Side-chain replacements in a nanobody against a Micromonospora DUF2795 protein

The starting design is a 116-residue nanobody modelled against a DUF2795 domain-containing protein from Micromonospora, at a site formed by helices and a loop. Every structure here is computed, and every gain, loss or lack of change is an estimate rather than a measurement.

Target sequence, possibly one domain of the protein: MATLVRQATPTSAHPPPTRAEKTLMTVTRTELAVHVEAAFTTGPATRDRILAHAAGSHARPEIIAVLQALPDKPYPTIRNLWYELGHVPIGS

Starting nanobody: QVQLVESGGGLVQPRGSLRLSCAASGFTSSIYVMSWYRQAPGKEREMVSTIVIKSGYTNYSDSVKGRFTISRDNAKNTVYLHMNSLKPEDTAVYYCNAIGKNGRPWGQGTQVTVSS

Folding the sequences together gives this model.
């Protein structure tokens, strides 16, 4: 039935982060994509267009702050956005 | 902290016009984006219009494009929604929202009623 793979790593010297820590602090590219992908449906998007679409999709303030800090230039595709956000974790 | 106060709602005839105001006070320099939303009875709250405060860039829902205009007066820390060619389906409570460093506050709402 389930094809669950057993975890390979047996022990860690550090405790795992709490659920609250993960929920409160982390902006990820997966979350960003949910809010900004619509800005690219008609082609390249400016920072302002990305901000307006993210705000309209109910993005939390942390998402808007990340987008506000982007260089003010056109982004040909969403992939160009990830190049600027290389330090933002991909997901989850 | 930021407070938002909407005004300008009321009863208006179809094809009429109305201007809503949203005055922001408090720590307003922290605001990045302001938006208008609306909620009709029995429906989900929906985005109407958005303005990026620093640049003045605007966006609109398809249902209001060409009829509504969002604008700002940064000296008064106020955004406006100019509503033209009003229809009965525009009847709703209109809410102002701001997003910035200090959170995502909402106003109390102002009722717009377009009579048949």
């Amino acid at each position: 039935m389930a094809t669950l793979v057993r975890q390979a790593t047996p022990t860690s010297a550090h405790p795992p982060p709490t659920r609250a820590e993960k929920t409160l602090m982390t902006v990820t590219r997966t979350e960003l994509a949910v809010h900004v992908e619509a800005a690219f449906t008609t082609g390249p998007a400016t920072r302002d267009r990305i901000l307006a679409h993210a705000a309209g999709s109910h993005a939390r303030p942390e998402i808007i702050a990340v987008l506000q800090a982007l260089p003010d230039k056109p982004y040909p595709t969403i992939r160009n956005l990830w190049y600027e956000l290389g330090h933002v974790p991909i997901g989850s | 902290q930021v407070q938002l106060v909407e005004s300008g709602g009321g009863l208006v005839q179809p094809r009429g016009s109305l201007r809503l105001s949203c005055a922001a006070s408090g720590f307003t320099s922290s605001i990045y984006v302001m938006s208008w939303y609306r909620q009709a009875p029995g429906k989900e709250r929906e985005m109407v219009s958005t303005i990026v405060i620093k640049s003045g860039y605007t966006n609109y829902s398809d249902s209001v494009k060409g009829r509504f205009t969002i604008s700002r007066d940064n000296a008064k820390n106020t955004v406006y929604l100019h509503m033209n060619s009003l229809k009965p389906e525009d009847t709703a409570v209109y809410y102002c929202n701001a997003i910035g460093k200090n959170g995502r506050p909402w106003g109390q709402g102002t009722q717009v009623t377009v009579s048949s």

Numbering runs sequentially along each chain, not by an antibody scheme. The binder's CDR2 lies along the target's helical stretch from Asp48 to Ala52. CDR1 meets target Ala55, Ile64, Ala65 and Gln68, while CDR3 reaches Ala55, the loop at His58 and Ala59, and Pro61 and Ile64 beyond it. Framework Tyr37 hydrogen-bonds to the target's Ala55 backbone.

Each mutant carries one binder replacement and is compared with the baseline, the best design so far. Only improvements are carried forward.

1. What does Y57W do in CDR2, where binder Tyr57 rests against target Asp48, Arg49 and Ala52? The predicted effect is strongly negative. The mutant has no reliable docking position, so its contacts are unknown. The larger indole may not fit where tyrosine's ring and hydroxyl do.

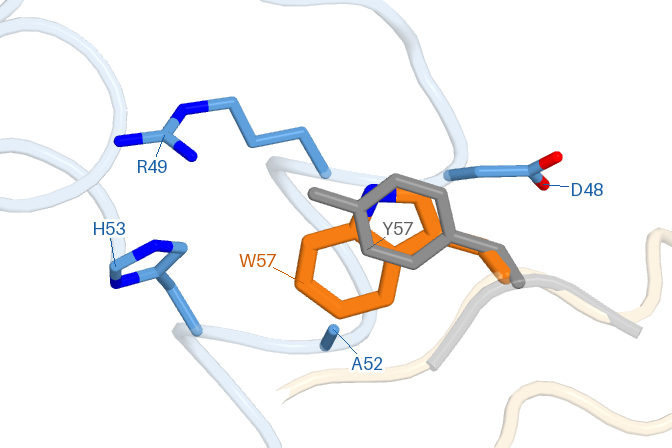
Y57W, overlaid on the earlier pose near target Asp48, Arg49, Ala52 and His53, with the old side chain gray, the new one orange and target residues blue. In every panel, a dashed line is a polar contact in that particular model; the description keeps to bonds found in a majority of the models.

2. How does Y32R fare in CDR1, where binder Tyr32 touches target Ile64, Ala65 and Gln68? It is expected to reduce affinity. Arginine still meets Ile64 and hydrogen-bonds to Gln68, and binder Tyr37 gains a bond to the target's Gly56 backbone, but the Ala65 contact goes. The new bonds apparently cannot make up for a flat aromatic surface.

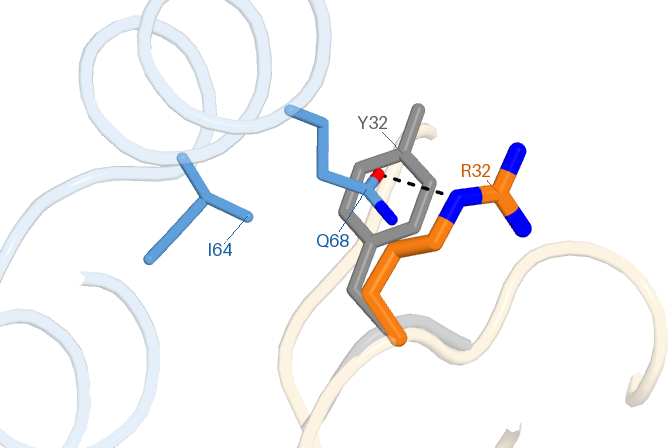
Y32R beside target Ile64 and Gln68, with the old binder overlaid on the new pose.

3. What follows from G103E in CDR3, where binder Gly103 only grazes target Pro61? This mutant is predicted to bind more weakly. Glutamate also just grazes Pro61, and binder Trp106 picks up target His58. These contacts do not explain the loss, though the loop may need glycine's flexibility.

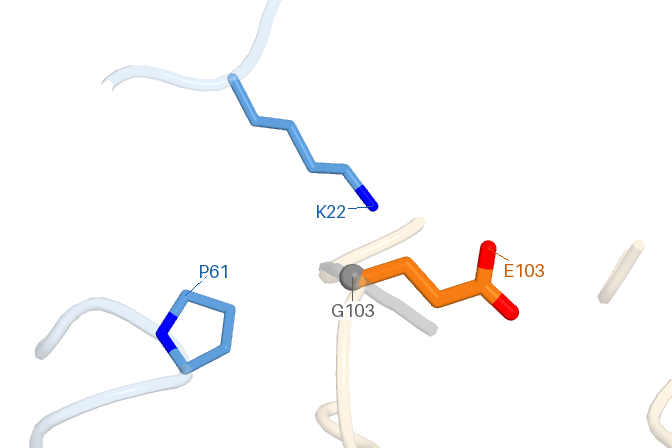
G103E with target Lys22 and Pro61, the old binder overlaid on the new pose.

4. Binder Arg104 in CDR3 hydrogen-bonds to the target's His58 side chain and the backbone of His58 and Ala59, and leans on His58 and Pro61, so what does R104Y do? It is expected to hurt. Tyrosine keeps only the Pro61 contact, probably giving up polar interactions with the loop for little in return.

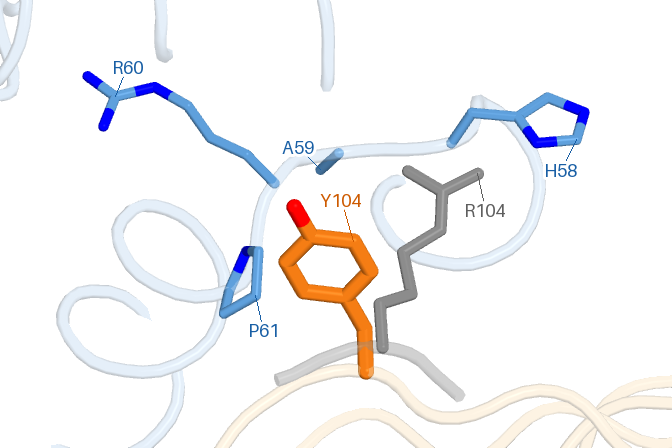
R104Y beside target His58, Ala59, Arg60 and Pro61.

5. What about R104L, replacing the same arginine at target His58, Ala59 and Pro61? The predicted effect is negative, and the complex cannot be modelled with confidence. Leucine has no polar group to offer, which may suit this loop poorly.

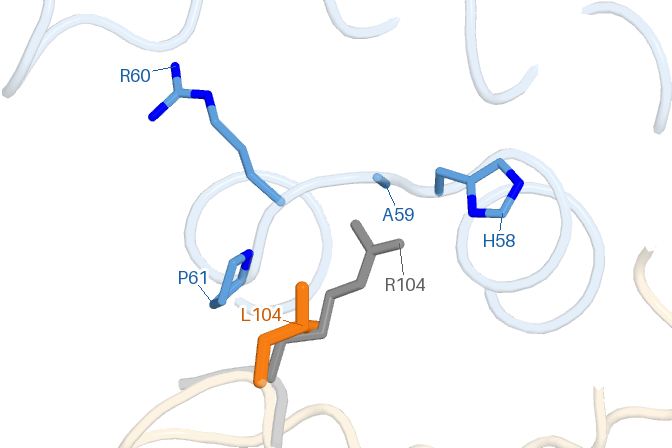
R104L, overlaid on the earlier pose near target His58, Ala59, Arg60 and Pro61.

6. How does I99F affect CDR3, where binder Ile99 sits against target Ala55, Pro61 and Ile64? It is expected to reduce affinity sharply, and no dependable binding arrangement emerges. A purely nonpolar ring may be an awkward neighbor for the loop's backbone.

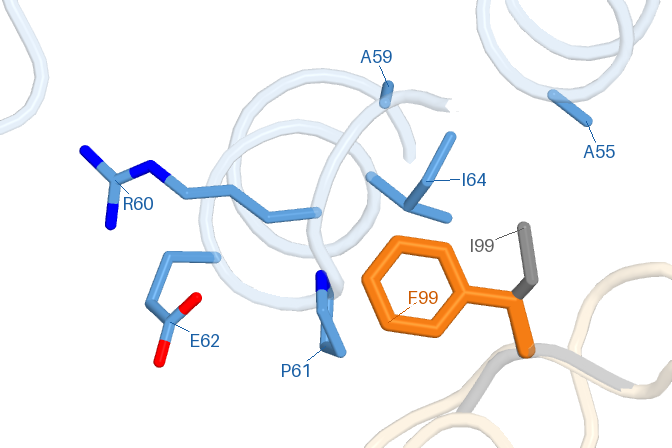
I99F, overlaid on the earlier pose among target Ala55, Ala59, Pro61 and Ile64.

7. What happens with Y57Q, replacing the binder ring that covers target Asp48, Arg49 and Ala52? Much weaker binding is predicted, with the nanobody's placement uncertain. Since a larger aromatic and a flexible polar side chain both fare badly, tyrosine's particular shape probably matters.

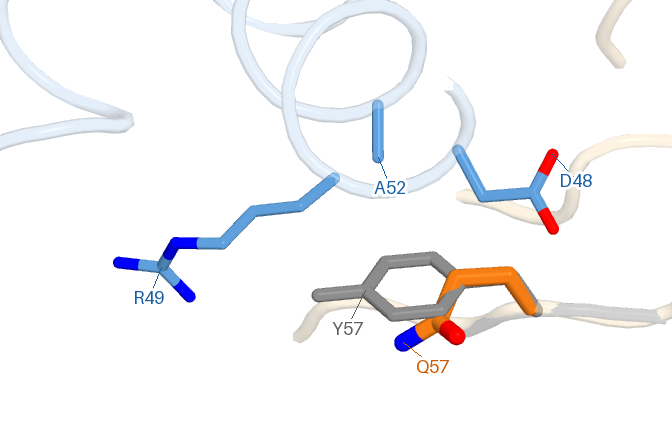
Y57Q, overlaid on the earlier pose near target Asp48, Arg49 and Ala52.

8. Binder Ser55 in CDR2 hydrogen-bonds to target Asp48, so how does S55A turn out? It is expected to hurt badly, and the model settles on no trustworthy complex. Alanine differs only in lacking the hydroxyl, which suggests that the bond to the carboxylate is an important anchor.

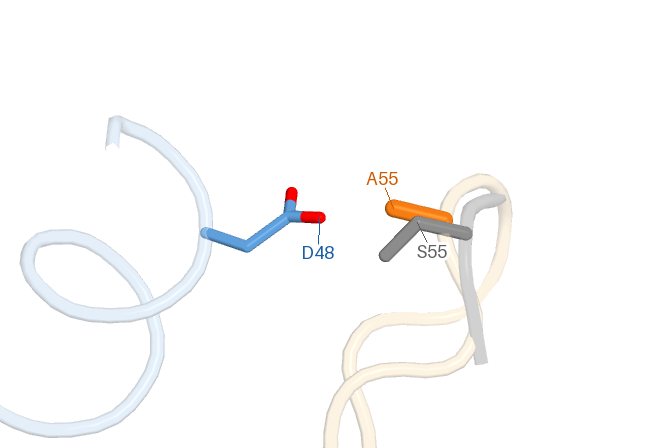
S55A, overlaid on the earlier pose beside target Asp48.

9. What does I99Y do where binder Ile99 meets target Ala55, Pro61 and Ile64? It is expected to enhance affinity, and it joins the baseline. Tyrosine keeps those contacts, adds Ala59, and hydrogen-bonds to the backbone of Ala55 and Ala59. Meanwhile, binder Val33 loses target Ala55, and binder Arg104 loses its bond to target Ala59. The contrast with phenylalanine points to the hydroxyl, which probably lets a ring sit beside polar backbone groups.

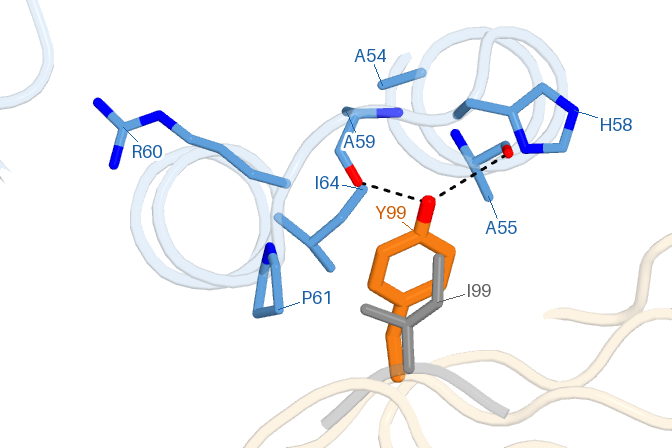
I99Y among target Ala55, His58, Ala59, Pro61 and Ile64.

10. With binder Tyr32 now touching target Ala65 and Gln68, what comes of Y32L? The predicted effect is strongly negative, and the mutant cannot be placed reliably. Together with the arginine result, this suggests that neither length nor hydrophobicity alone stands in for tyrosine.

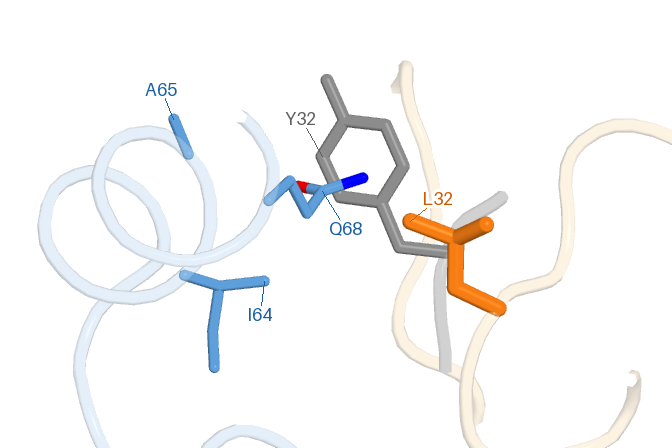
Y32L beside target Ile64, Ala65 and Gln68.

11. How does S55H fare at the binder serine that bonds to target Asp48? This mutant is predicted to bind far more weakly, and its docking is unresolved. Histidine can donate a hydrogen bond, but its ring is probably too bulky to do so from serine's position.

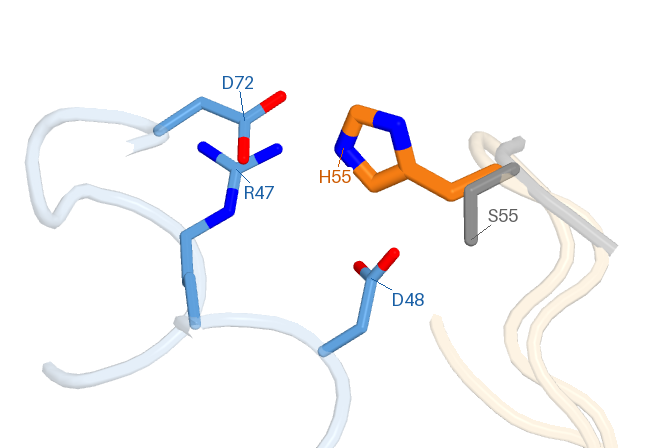
S55H, overlaid on the earlier pose near target Arg47, Asp48 and Asp72.

12. What does N59M bring to CDR2, where binder Asn59 only brushes target Ala52 and His53? It is expected to help, and the baseline now carries it along with I99Y. Methionine makes firm contact with both residues. Its longer, flexible, nonpolar side chain likely covers helix surface that asparagine scarcely reaches.

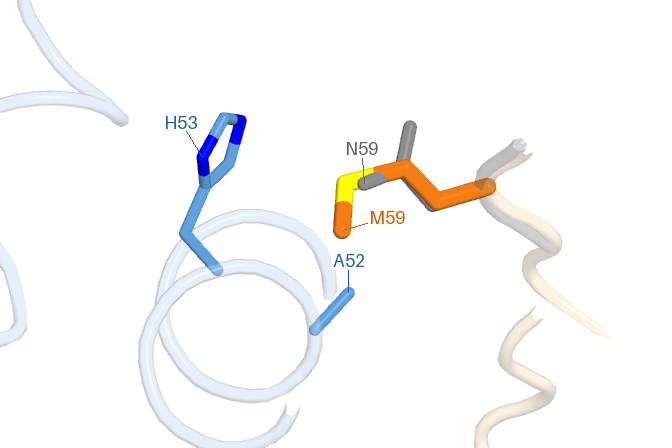
N59M beside target Ala52 and His53.

13. Binder Val52 in CDR2 nestles against target Asp48 and Leu51, so what does V52D do? A large drop in affinity is expected, and no convincing complex forms in the model. The likely cause is a negative charge placed beside both another carboxylate and a nonpolar leucine.

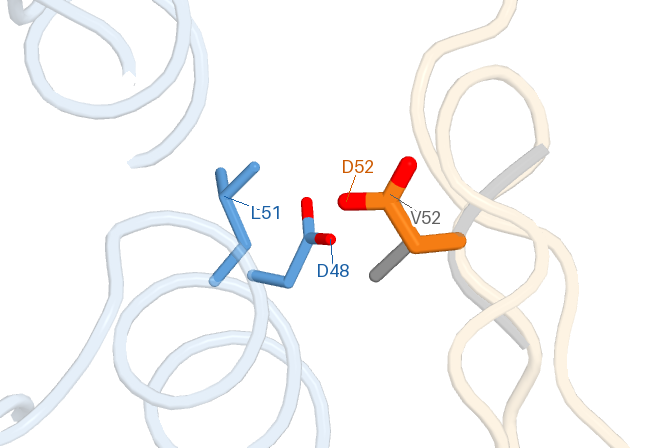
V52D, overlaid on the earlier pose near target Asp48 and Leu51.

14. What is the effect of Y99W, given that binder Tyr99 touches target Ala55, Ala59, Pro61 and Ile64 and bonds to the Ala59 backbone? It is expected to hurt greatly. Tryptophan keeps that bond and still meets Ala55 and Ile64, but loses its close fit against Ala59 and Pro61. The site seems to require the right ring shape as well as a donor.

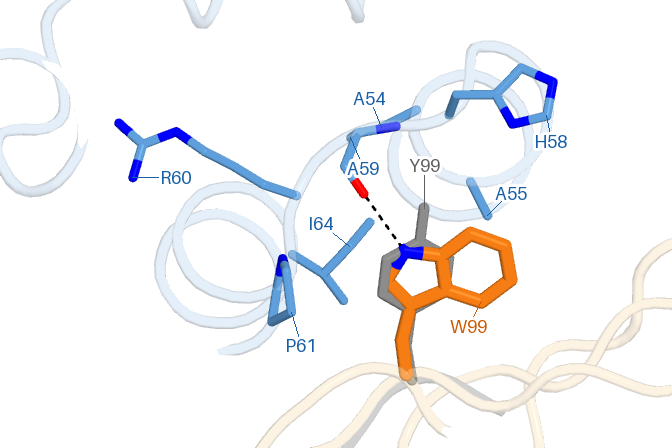
Y99W among target Ala55, His58, Ala59, Pro61 and Ile64.

15. How does T50Y fare in CDR2, where binder Thr50 contacts target Ala52? Binding is predicted to be much weaker, with no well-defined position for the nanobody. There is probably too little room for a ring against this helix.

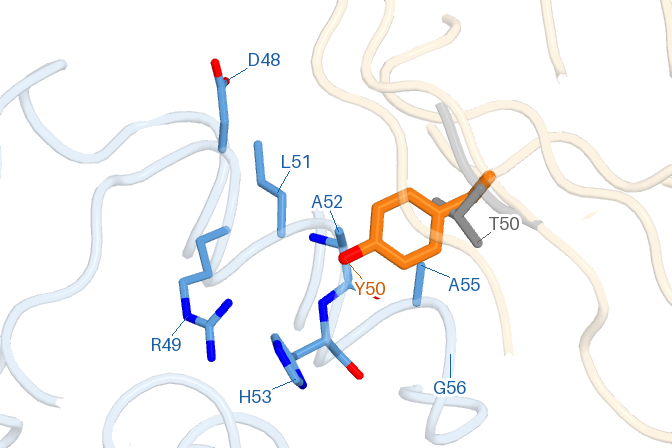
T50Y, overlaid on the earlier pose along target Asp48, Leu51, Ala52 and Ala55.

16. What does S55T change at the binder hydroxyl that bonds to target Asp48? The predicted effect is negative, though milder than for alanine or histidine. Threonine keeps the bond and also presses against Asp48. The contacts give no clear cause, but the added methyl may crowd a spot suited to serine.

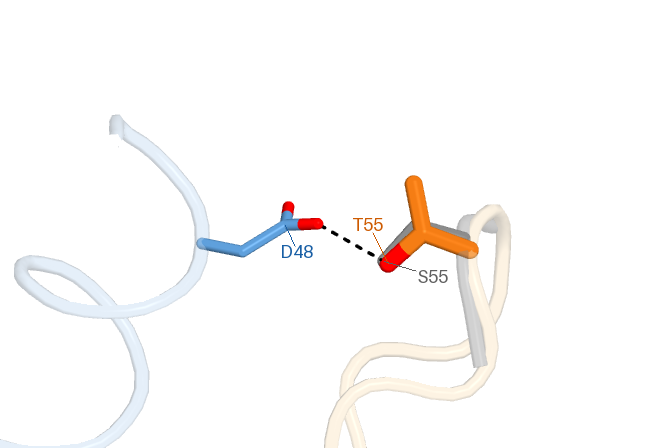
S55T beside target Asp48.

17. In the present baseline, binder Arg104 touches and hydrogen-bonds to target His58, so what does R104I do? It is expected to reduce affinity. Isoleucine meets target Arg60 and Pro61 instead, and binder Tyr32 loses target Ala65. As with leucine and tyrosine, a hydrophobic side chain seems a poor match here.

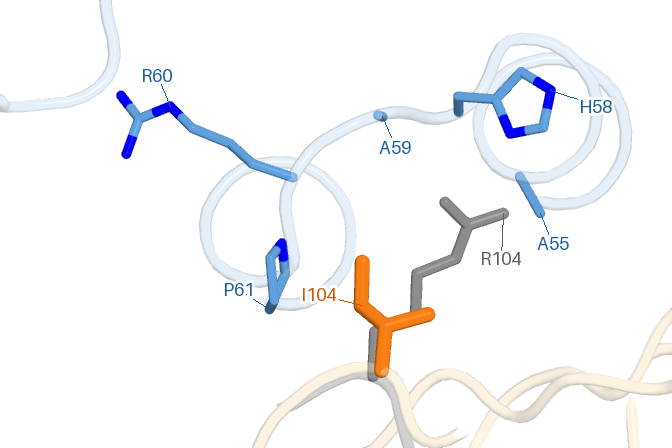
R104I near target Ala55, His58, Ala59, Arg60 and Pro61.

18. What comes of T50A, where binder Thr50 rests on target Ala52? The mutant is predicted to bind more weakly. Alanine makes no lasting target contact, although binder Val33 regains target Ala55. Threonine appears to fill a space that alanine leaves open and tyrosine overfills.

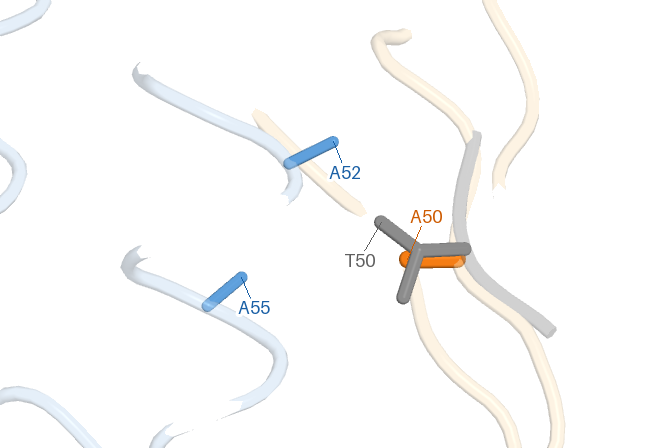
T50A near target Ala52 and Ala55.

19. How does R104N fare in place of the binder arginine bonded to target His58? The predicted effect is positive, and the replacement is kept. Asparagine touches only target Pro61, while binder Val33 regains target Ala55 and binder Tyr32 loses target Ala65. The contacts do not account for the gain. With Tyr99 now bonding to the loop, a compact polar residue may fit better than a long charged or hydrophobic one.

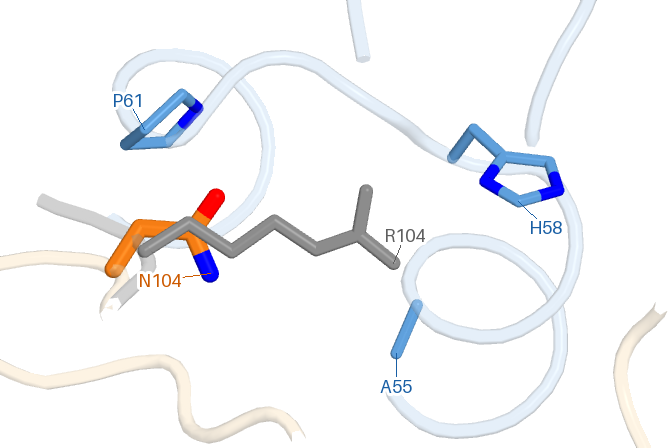
R104N near target Ala55, His58 and Pro61.

The best design combines I99Y, N59M and R104N. It is predicted to bind much more tightly than the starting nanobody, and its interface is modelled with confidence.

Final nanobody: QVQLVESGGGLVQPRGSLRLSCAASGFTSSIYVMSWYRQAPGKEREMVSTIVIKSGYTMYSDSVKGRFTISRDNAKNTVYLHMNSLKPEDTAVYYCNAYGKNGNPWGQGTQVTVSS

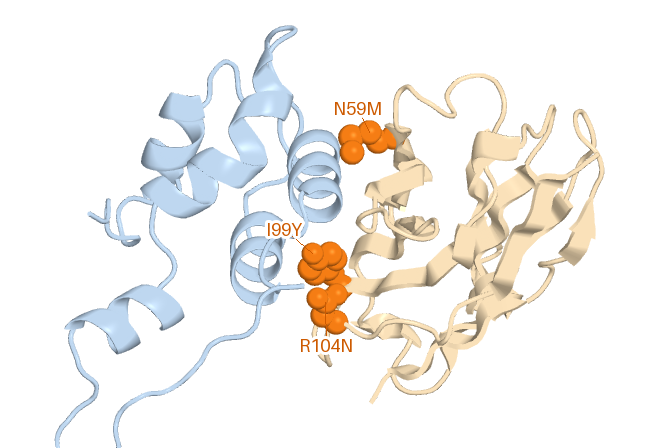
The whole final complex, with the target pale blue, the binder pale orange and the side chains that differ from the start as orange spheres.

Along the target's helix from Asp48 to His53, the predictions favor a closely fitted CDR2. Binder Ser55 offers a small hydroxyl to Asp48, Val52 an uncharged surface to Asp48 and Leu51, and Tyr57 a ring across Asp48, Arg49 and Ala52. Binder Thr50 is a suitable size for target Ala52, and Met59 extends nonpolar cover to His53.

Around target Ala55, Ala59, Pro61 and Ile64, they favor tyrosine at binder position 99, which pairs a fitting ring with a backbone hydrogen bond. They also favor Tyr32 near target Gln68, glycine at binder position 103 and, with Tyr99 present, asparagine at 104. Binder Val33, Tyr37 and Met47 contribute contacts in the final model but remain untested.

The changes to avoid, by these predictions, are extra bulk at binder positions 50, 55 and 57, trimming Thr50, losing the Ser55 hydroxyl or the tyrosine rings at 32 and 57, a negative charge facing target Asp48, phenylalanine or tryptophan at 99, and hydrophobic side chains at 104.